Client: The target is hydrogenase maturation factor HypA from Cyanobacteriota: MHELSLMEAVRDQALAAARAEGARRIAAISLRVGELSGVEVEALRFAFPVVMAGTIAAAAELRIDLEPAECHCAVCEAPFPAPDGCCDCPRCGTISRRLLRGRDLRLLALEVE

The starting antibody Fv, numbered sequentially along each chain, is: VH: QVQLVQSGAEVKKPGSSVKVSCKASGGNFFFYATSWVRQAPGQGLEWMGGIDPYLDTINYAQKFQGRVTITADESTSTAYMELSSLRSEDTAVYYCARSRNLLPSRASHLAVWGQGTLVTVSS VL: AIRMTQSPSSVSASVGDRVTITCRASQGDPDYLAWYQQKPGRAPKLLISTADGSISGVPSRFSGGGSGRGFTLTISSLQLEDFATYYCQQSFDYPWTFGQGTKVEIK

Structure prediction before any mutation:
């Protein structure tokens, strides 16, 4: 399952960041997941407790923020919303080939103790 | 912590090729983008290209198109950059660097850097 | 390619000084800029990424600012370890490009 391995990558990143801060426990992990990332959010939630078991994040709350997709219009020099990846600029009609956000997964924040 | 460990310095003749390796110690390789950046002596930083294993995509700077090949071996967590038809102006330190974001991202920041590999091109 | 122009090329400053470095992009979006510190013989180190906000392990005296195509890096109170070369970088469009660098030297 991609989401299990992806959550393992999140764990490794979170543990490294917590160690750099000298933390003894992680209380919450905040992720931002792009609308177009291809990530199944509920599969990610399912993997979370399994992956975090036995770590300082074992009791952590998982918070997921879904990031909407946006494109950049080169003619208008401005971003525009691109729901479902539809990159037609609403102002000028030009089809954008530049996706600004909505594709990645990011570790936004940790709450540590 | 993840470390990027690069292969050692090389001395090459003009017209030959060099292949620099970049091994990630610890952590998952597949979900991160890896870039190659070079720096000629006394000069600034120059992005050469990068690889996104998750999207299975590679991007090259136009200046290096046709001379540079970037590959990755997921089983060994190692990225490679090969530069062919070497010239004296290709003398530089070559860095690999990894993005901070998981999954491929166009918003790239290079959070983890290898130690650099000096490639010297001389007769 | 997006051109990144830094100024000044060098700064001569003393410990405790406030230093501001600017970077202008020929195109850009504020979410796609980063600043790096590099000391001689060492790999660059990421200081600021606009997409990620503050970077863990980077002193709070480093701050980034700007909008549109004009960006700044400010060191609020220069320390001995801050004498280095600083680079801005855009990742808005390929090829990703760096500014030419700004050397901060001890006065």
């Amino acid at each position: 399952m991609h989401e299990l391995s992806l959550m393992e990558a999140v764990r490794d990143q979170a543990l490294a960041a917590a160690r750099a801060e000298g933390a003894r426990r992680i209380a919450a992990i905040s992720l931002r997941v792009g609308e177009l990332s291809g990530v199944e959010v509920e599969a990610l939630r399912f993997a979370f407790p399994v992956v975090m078991a036995g770590t300082i994040a074992a009791a952590a709350e998982l918070r997921i923020d879904l990031e909407p997709a946006e494109c950049h219009c080169a003619v208008c020099e401005a971003p525009f919303p691109a729901p479902d990846g539809c990159c037609d600029c609403p102002r000028c009609g030009t089809i954008s080939r530049r996706l600004l956000r909505g594709r990645d997964l990011r570790l936004l924040a940790l709450e540590v103790e | 912590q993840v470390q990027l460990v690069q292969s050692g310095a090389e001395v090459k003749k003009p017209g030959s090729s060099v292949k620099v390796s970049c091994k990630a110690s610890g952590g998952n390789f597949f979900f991160y983008a890896t870039s190659w950046v070079r720096q000629a002596p006394g000069q600034g930083l120059e992005w050469m290209g990068g690889i996104d294993p998750y999207l299975d995509t590679i991007n090259y700077a136009q200046k290096f198109q046709g001379r540079v090949t970037i590959t990755a071996d997921e089983s060994t967590s190692t990225a490679y950059m090969e530069l062919s038809s070497l010239r004296s102006e290709d003398t530089a330190v070559y860095y690999c660097a990894r993005s901070r974001n998981l999954l491929p991202s166009r918003a790239s920041h290079l959070a983890v850097w290898g130690q650099g590999t000096l490639v010297t091109v001389s007769s | 390619a997006i051109r990144m122009t830094q100024s000044p090329s060098s700064v001569s400053a003393s410990v405790g000084d406030r230093v501001t470095i600017t970077c202008r992009a020929s195109q850009g979006d504020p979410d796609y800029l980063a600043w790096y510190q590099q000391k001689p013989g060492r790999a660059p180190k990421l200081l600021i990424s606009t997409a990620d906000g503050s970077i863990s392990g980077v002193p709070s005296r480093f701050s980034g600012g700007g909008s549109g195509r004009g960006f700044t890096l400010t060191i609020s109170s220069l320390q001995l370890e801050d004498f280095a070369t600083y680079y801005c970088q855009q990742s808005f469009d390929y090829p990703w490009t760096f500014g030419q660098g700004t050397k901060v030297e001890i006065k």

Consultant: All structures and binding effects here are computational predictions, not experimental measurements.

Client: I'm curious whether light-chain Y32M with F92K is predicted to leave the target bound more firmly. Tyr32 packs against target Leu100 and hydrogen-bonds to its backbone; Phe92 contacts target His72, Arg98 and Leu100.

Consultant: No, far less firmly, by prediction. No reliable pose emerges. Two aromatic rings are lost, and lysine may be repelled by target Arg98.

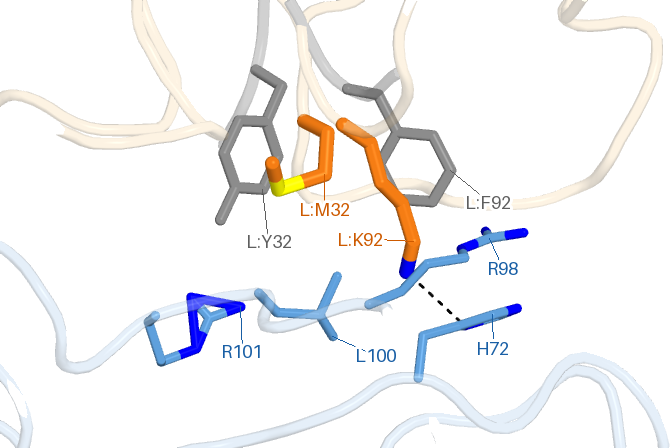
Light-chain Y32M and F92K near target His72, Arg98 and Leu100, with old side chains gray, new ones orange and the target blue. Only one of the repeated predictions is pictured each time, with dashes for its possible hydrogen bonds; the description keeps to bonds found in a majority of the models.

Client: Could you check whether heavy-chain F30N, Y32S and L103P give the target a stronger partner? Phe30 grazes target His2, Tyr32 hydrogen-bonds to Gln13, and Leu103 rests against Leu6, Asp104 and Leu105.

Consultant: No, a much weaker one is predicted, with no dependable placement. Proline could distort CDR-H3, though all three substitutions shed nonpolar surface.

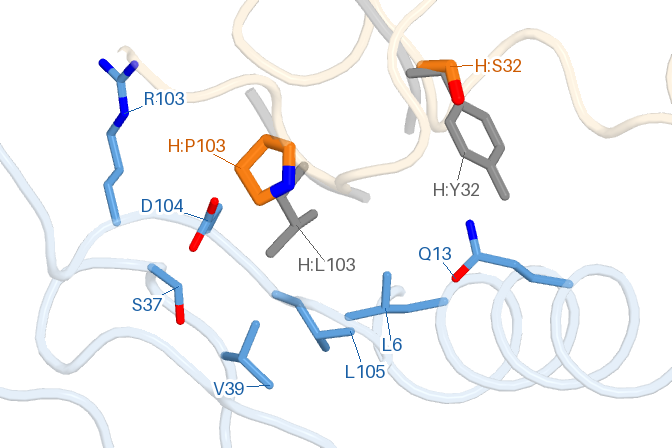
Heavy-chain L103P and Y32S near target Leu6, Gln13 and Leu105.

Client: Would heavy-chain P104I with light-chain D93E hurt the grip? The old residues only brush target Asp104 and Arg98, respectively.

Consultant: Yes, predicted binding weakens sharply, and the pose becomes uncertain. Such faint contacts don't explain it; altered loop shape might.

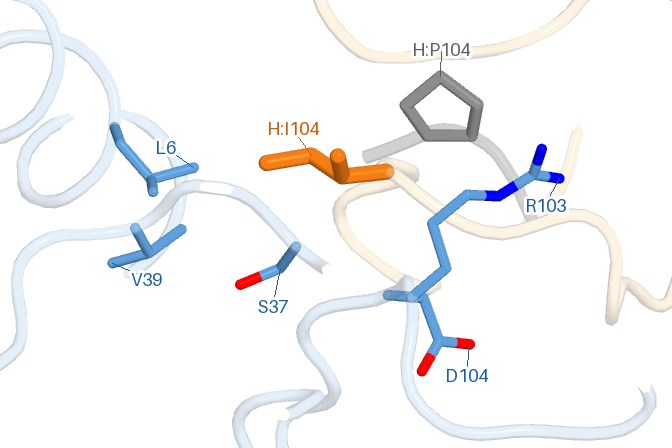
Heavy-chain P104I near target Arg103 and Asp104.

Client: Is heavy-chain L102S with P104L stronger or weaker than the parent sequence? Leu102 nestles against target Leu6, Ala9, Val10 and Leu105, sharing a backbone hydrogen bond with Leu105. Pro104 skims target Asp104.

Consultant: Much weaker, as modelled, with no convincing pose. Small, polar serine probably cannot fill that hydrophobic patch, though P104L may contribute.

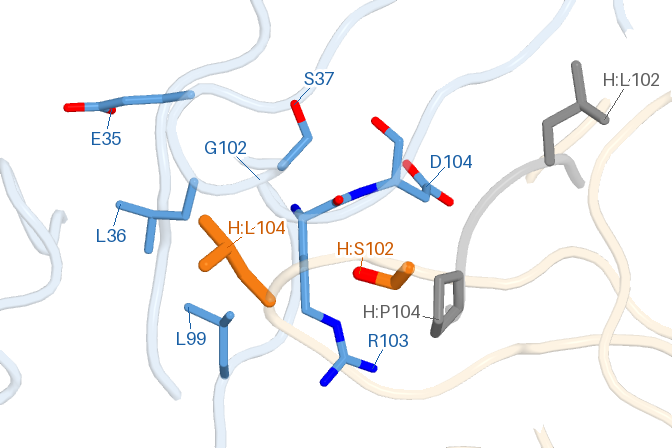
Heavy-chain L102S and P104L with target Ser37, Arg103 and Asp104.

Client: What happens with heavy-chain F31D, Y32S and R106Y? Phe31 covers target His2, Ser5 and Leu6, Tyr32 hydrogen-bonds to Gln13, and Arg106 sits near the similarly charged target Arg98.

Consultant: Predicted binding gets far weaker, and the placement is unresolved. Losing two rings beside the target's helix may outweigh any relief from repulsion.

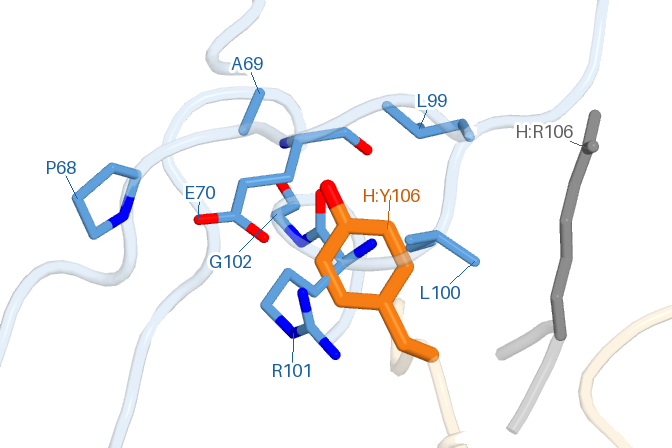
Heavy-chain R106Y near target Leu99, Leu100 and Arg101.

Client: Does heavy-chain F30W with light-chain Y32R strengthen the hold? Phe30 grazes target His2, while Tyr32 packs and hydrogen-bonds at target Leu100.

Consultant: No, it is expected to weaken greatly, without a trustworthy pose. Arginine plausibly suits the loop carrying target Arg98 and Arg101 poorly.

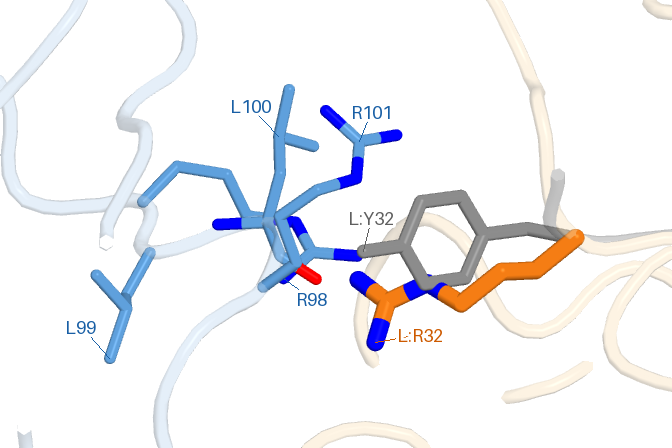
Light-chain Y32R near target Arg98, Leu100 and Arg101.

Client: I'd appreciate your insight on whether heavy-chain F30W with R100Q is predicted to bind more firmly. Phe30 skims target His2, and Arg100's backbone hydrogen-bonds to target Gln13.

Consultant: No, much less firmly in the prediction, which settles on no clear pose. Glutamine could keep a backbone bond, so tryptophan's bulk is a suspect, though never tested alone.

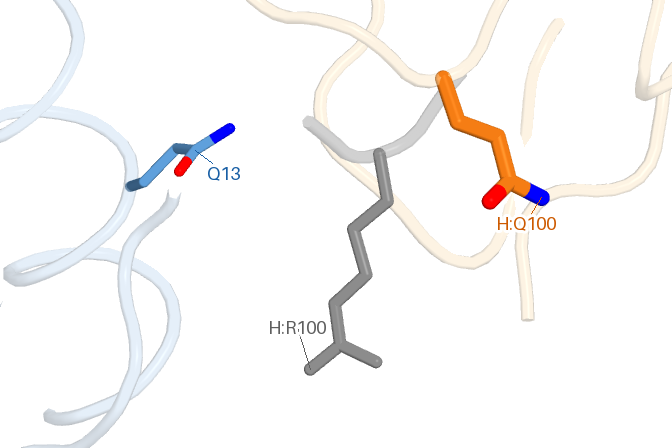
Heavy-chain R100Q near target Gln13.

Client: Would heavy-chain L102I with light-chain S56R make a stronger partner? Leu102 occupies the hydrophobic patch around target Val10 and Leu105; Ser56 hardly reaches target Glu21.

Consultant: No, a far weaker one is predicted, with no credible pose. Isoleucine branches nearer the backbone, so the patch may demand leucine's shape, although S56R could also be responsible.

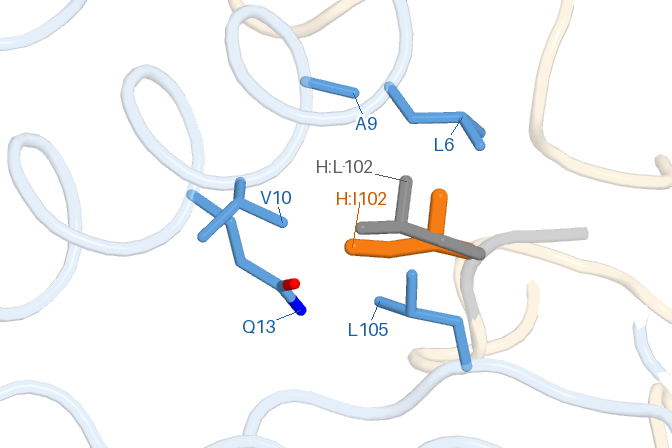
Heavy-chain L102I near target Leu6, Ala9, Val10 and Leu105.

Client: Would heavy-chain N28S with S108D hurt the grip? Asn28 leans on target Ala9, and Ser108 has no lasting contact.

Consultant: No, it should improve predicted binding, and this mutant becomes the parent sequence. Ser28 still meets target Ala9, and Asp108 makes no lasting contact, so the contacts leave the gain unexplained. Added negative charge might suit this arginine-rich site.

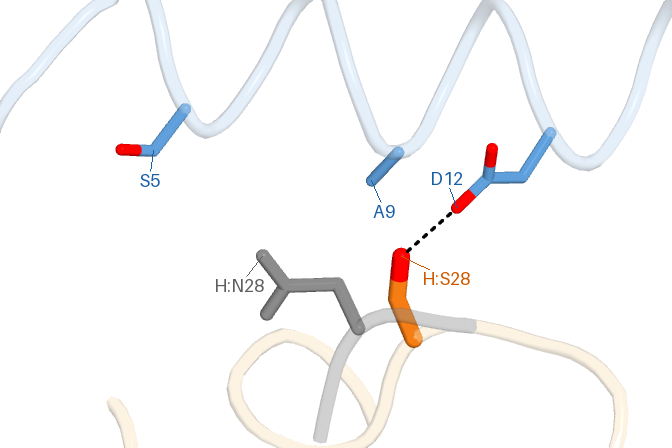
Heavy-chain N28S near target Ser5, Ala9 and Asp12.

Client: Is heavy-chain L55R with light-chain D29I and Y32F stronger or weaker? Leu55 lies against target Arg103, and Asp29 brushes Pro79. Tyr32 now contacts target Leu100 and hydrogen-bonds to Arg101.

Consultant: Stronger, as computed, so all three carry forward. Heavy-chain Arg55 hydrogen-bonds to target Arg103's backbone despite their like charges. Light-chain Phe32 keeps the Leu100 packing without a hydrogen bond, suggesting the ring matters more than the hydroxyl, while Ile29 has no steady contact. Heavy-chain Tyr54 picks up target His2, and light-chain Pro30 picks up His72. No single substitution can take the credit.

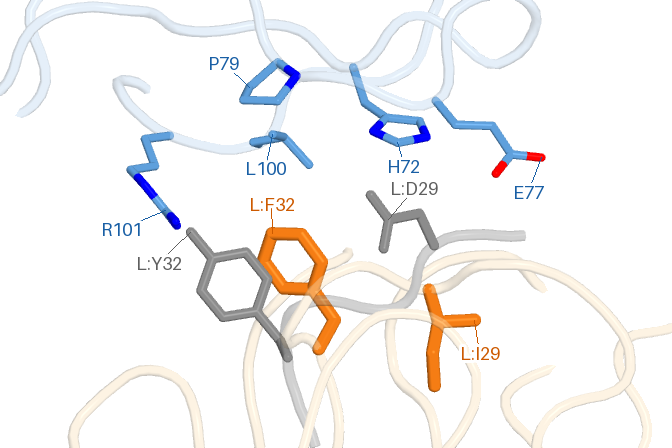
Light-chain Y32F and D29I near target Pro79, Leu100 and Arg101.

Client: What happens if we go with heavy-chain N101K and light-chain P30N? Asn101 hydrogen-bonds to target Asp104 and contacts Arg106; Pro30 rests on target His72.

Consultant: Predicted binding falls steeply, leaving no reliable pose. Lysine may be repelled by target Arg106, and removing proline may loosen CDR-L1.

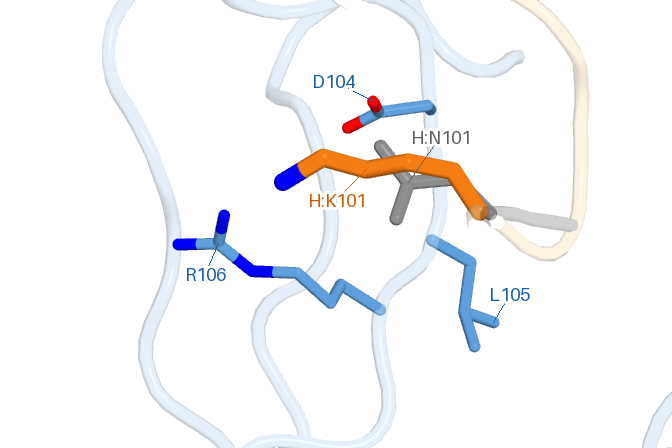
Heavy-chain N101K near target Asp104, Leu105 and Arg106.

Client: Does heavy-chain S28L with L103Q strengthen the hold? Ser28 touches target Ala9, and Leu103 contacts Leu6, Asp104 and Leu105.

Consultant: No, modelled binding is much weaker and the pose uncertain. Polar glutamine probably suits the target's leucines poorly, and a larger residue 28 could crowd its helix.

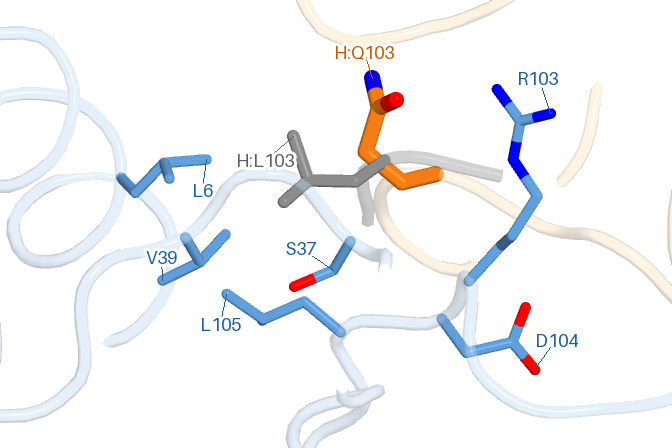
Heavy-chain L103Q near target Leu6, Asp104 and Leu105.

Client: I'm curious whether heavy-chain F31H with Y32K is expected to bind more firmly than the parent sequence. Phe31 covers target Ser5 and Leu6; Tyr32 packs against and hydrogen-bonds to Gln13.

Consultant: No, far less firmly, by prediction, with no settled placement. Both replacements are more polar and may cover the helix less well.

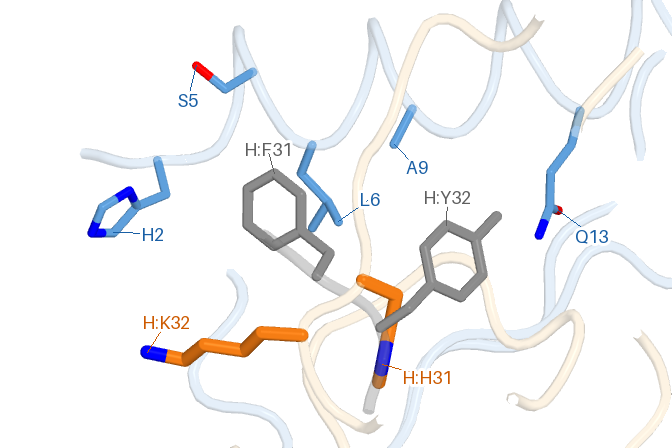
Heavy-chain F31H and Y32K near target Ser5, Leu6 and Gln13.

Client: Could you check whether heavy-chain R100L with P104S makes a stronger partner? Arg100 now sits near target Arg106, and Pro104 skims target Asp104.

Consultant: Yes, a stronger one is predicted, and it becomes the parent sequence. Heavy-chain Leu100 only brushes target Gln13, and Ser104 brushes Asp104. Heavy-chain Tyr54 trades its His2 contact for a hydrogen bond to target Ser37's backbone, and light-chain Pro30 gains target Leu100. However, heavy-chain Tyr32 and Asn101 lose their hydrogen bonds, and heavy-chain Arg106 nears target Arg106. Removing a positive charge may help, or small serine may fit where isoleucine and leucine perhaps did not.

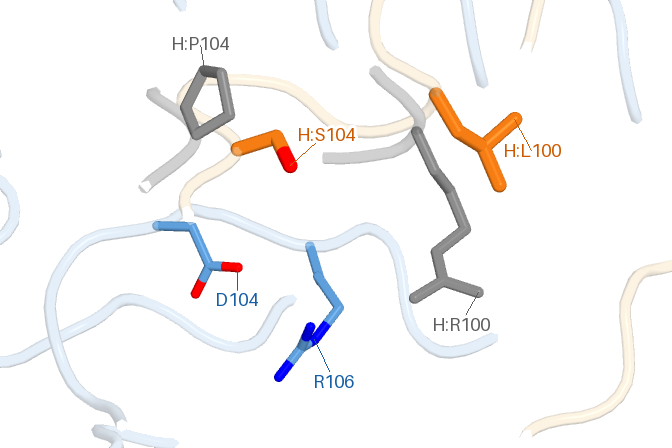
Heavy-chain R100L and P104S near target Asp104 and Arg106.

Client: Would heavy-chain Y32W with light-chain P30D hurt the grip? Tyr32 now just grazes target Gln13, while Pro30 contacts target His72 and Leu100.

Consultant: Yes, predicted binding weakens badly, without a dependable pose. Aspartate likely forfeits proline's nonpolar packing, and tryptophan may be too large.

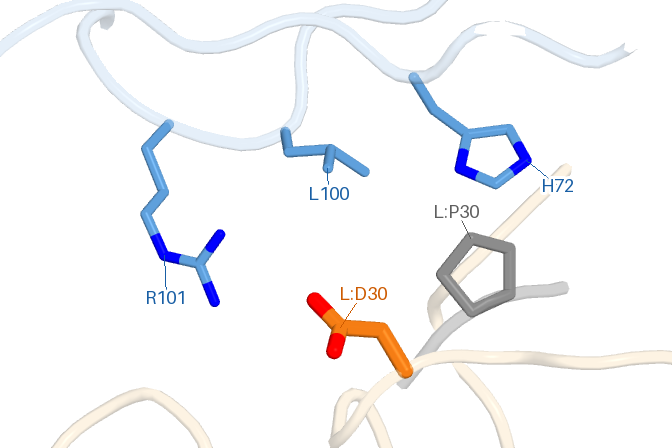
Light-chain P30D near target His72, Leu100 and Arg101.

Client: Is heavy-chain F30I with F31D stronger or weaker? Phe30 now rests on target His2, and Phe31 on Ser5 and Leu6.

Consultant: Much weaker in the prediction, with no clear pose. Both rings go, and burying a charge against target Leu6 is probably costly.

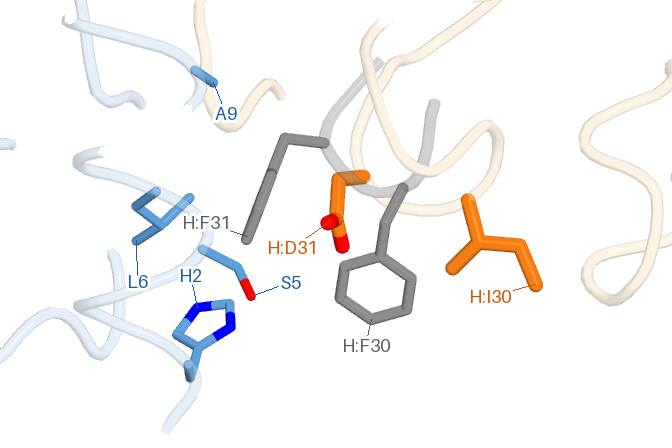
Heavy-chain F30I and F31D near target His2, Ser5 and Leu6.

Client: What happens with heavy-chain F30I, F31D and Y32W together? Phe30 contacts target His2, Phe31 covers Ser5 and Leu6, and Tyr32 grazes Gln13.

Consultant: Predicted binding is far weaker than the parent sequence's, again without a convincing pose. Tryptophan apparently cannot replace the packing lost next door.

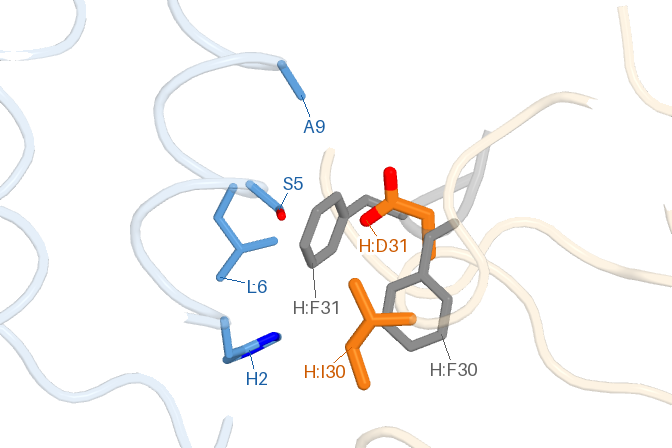
Heavy-chain F30I and F31D beside target His2, Ser5, Leu6 and Ala9.

Client: Which design is best overall?

Consultant: The mutant carrying heavy-chain N28S, L55R, R100L, P104S and S108D with light-chain D29I and Y32F. Its predicted binding is far better than the start's, though confidence in its interface is moderate.

Its sequence is: VH: QVQLVQSGAEVKKPGSSVKVSCKASGGSFFFYATSWVRQAPGQGLEWMGGIDPYRDTINYAQKFQGRVTITADESTSTAYMELSSLRSEDTAVYYCARSLNLLSSRADHLAVWGQGTLVTVSS VL: AIRMTQSPSSVSASVGDRVTITCRASQGIPDFLAWYQQKPGRAPKLLISTADGSISGVPSRFSGGGSGRGFTLTISSLQLEDFATYYCQQSFDYPWTFGQGTKVEIK

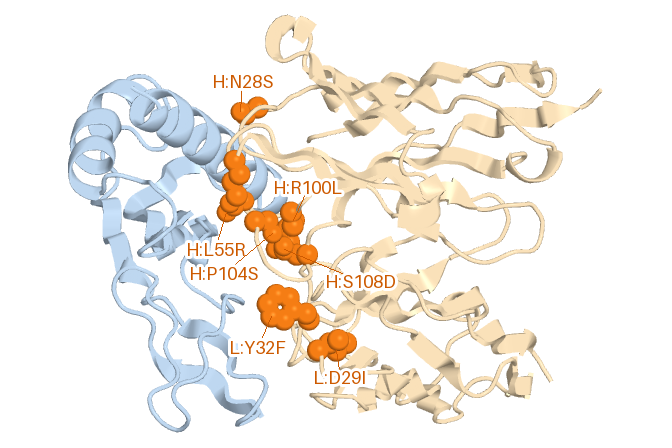
The whole final complex, target pale blue and binder pale orange, with side chains that differ from the start as orange spheres.

Client: What does this target want from a binder?

Consultant: The predictions favor leucines at heavy-chain 102 and 103 against the patch around target Val10 and Leu105, and phenylalanines at heavy-chain 30 and 31 against target His2, Ser5 and Leu6. Light-chain Pro30 and aromatic rings at 32 and 92 cover target His72, Arg98 and Leu100. Heavy-chain Tyr54, Arg55 and Leu102 hydrogen-bond to the target's backbone at Ser37, Arg103 and Leu105.

Since substitutions always come in groups, individual preferences are inferences. The predictions lean toward small side chains at heavy-chain 28 and 104, and toward keeping heavy-chain Tyr32. They disfavor polar or charged replacements for the hydrophobic contacts, and new positive charges near the target's arginines, except heavy-chain Arg55, which finds a backbone partner.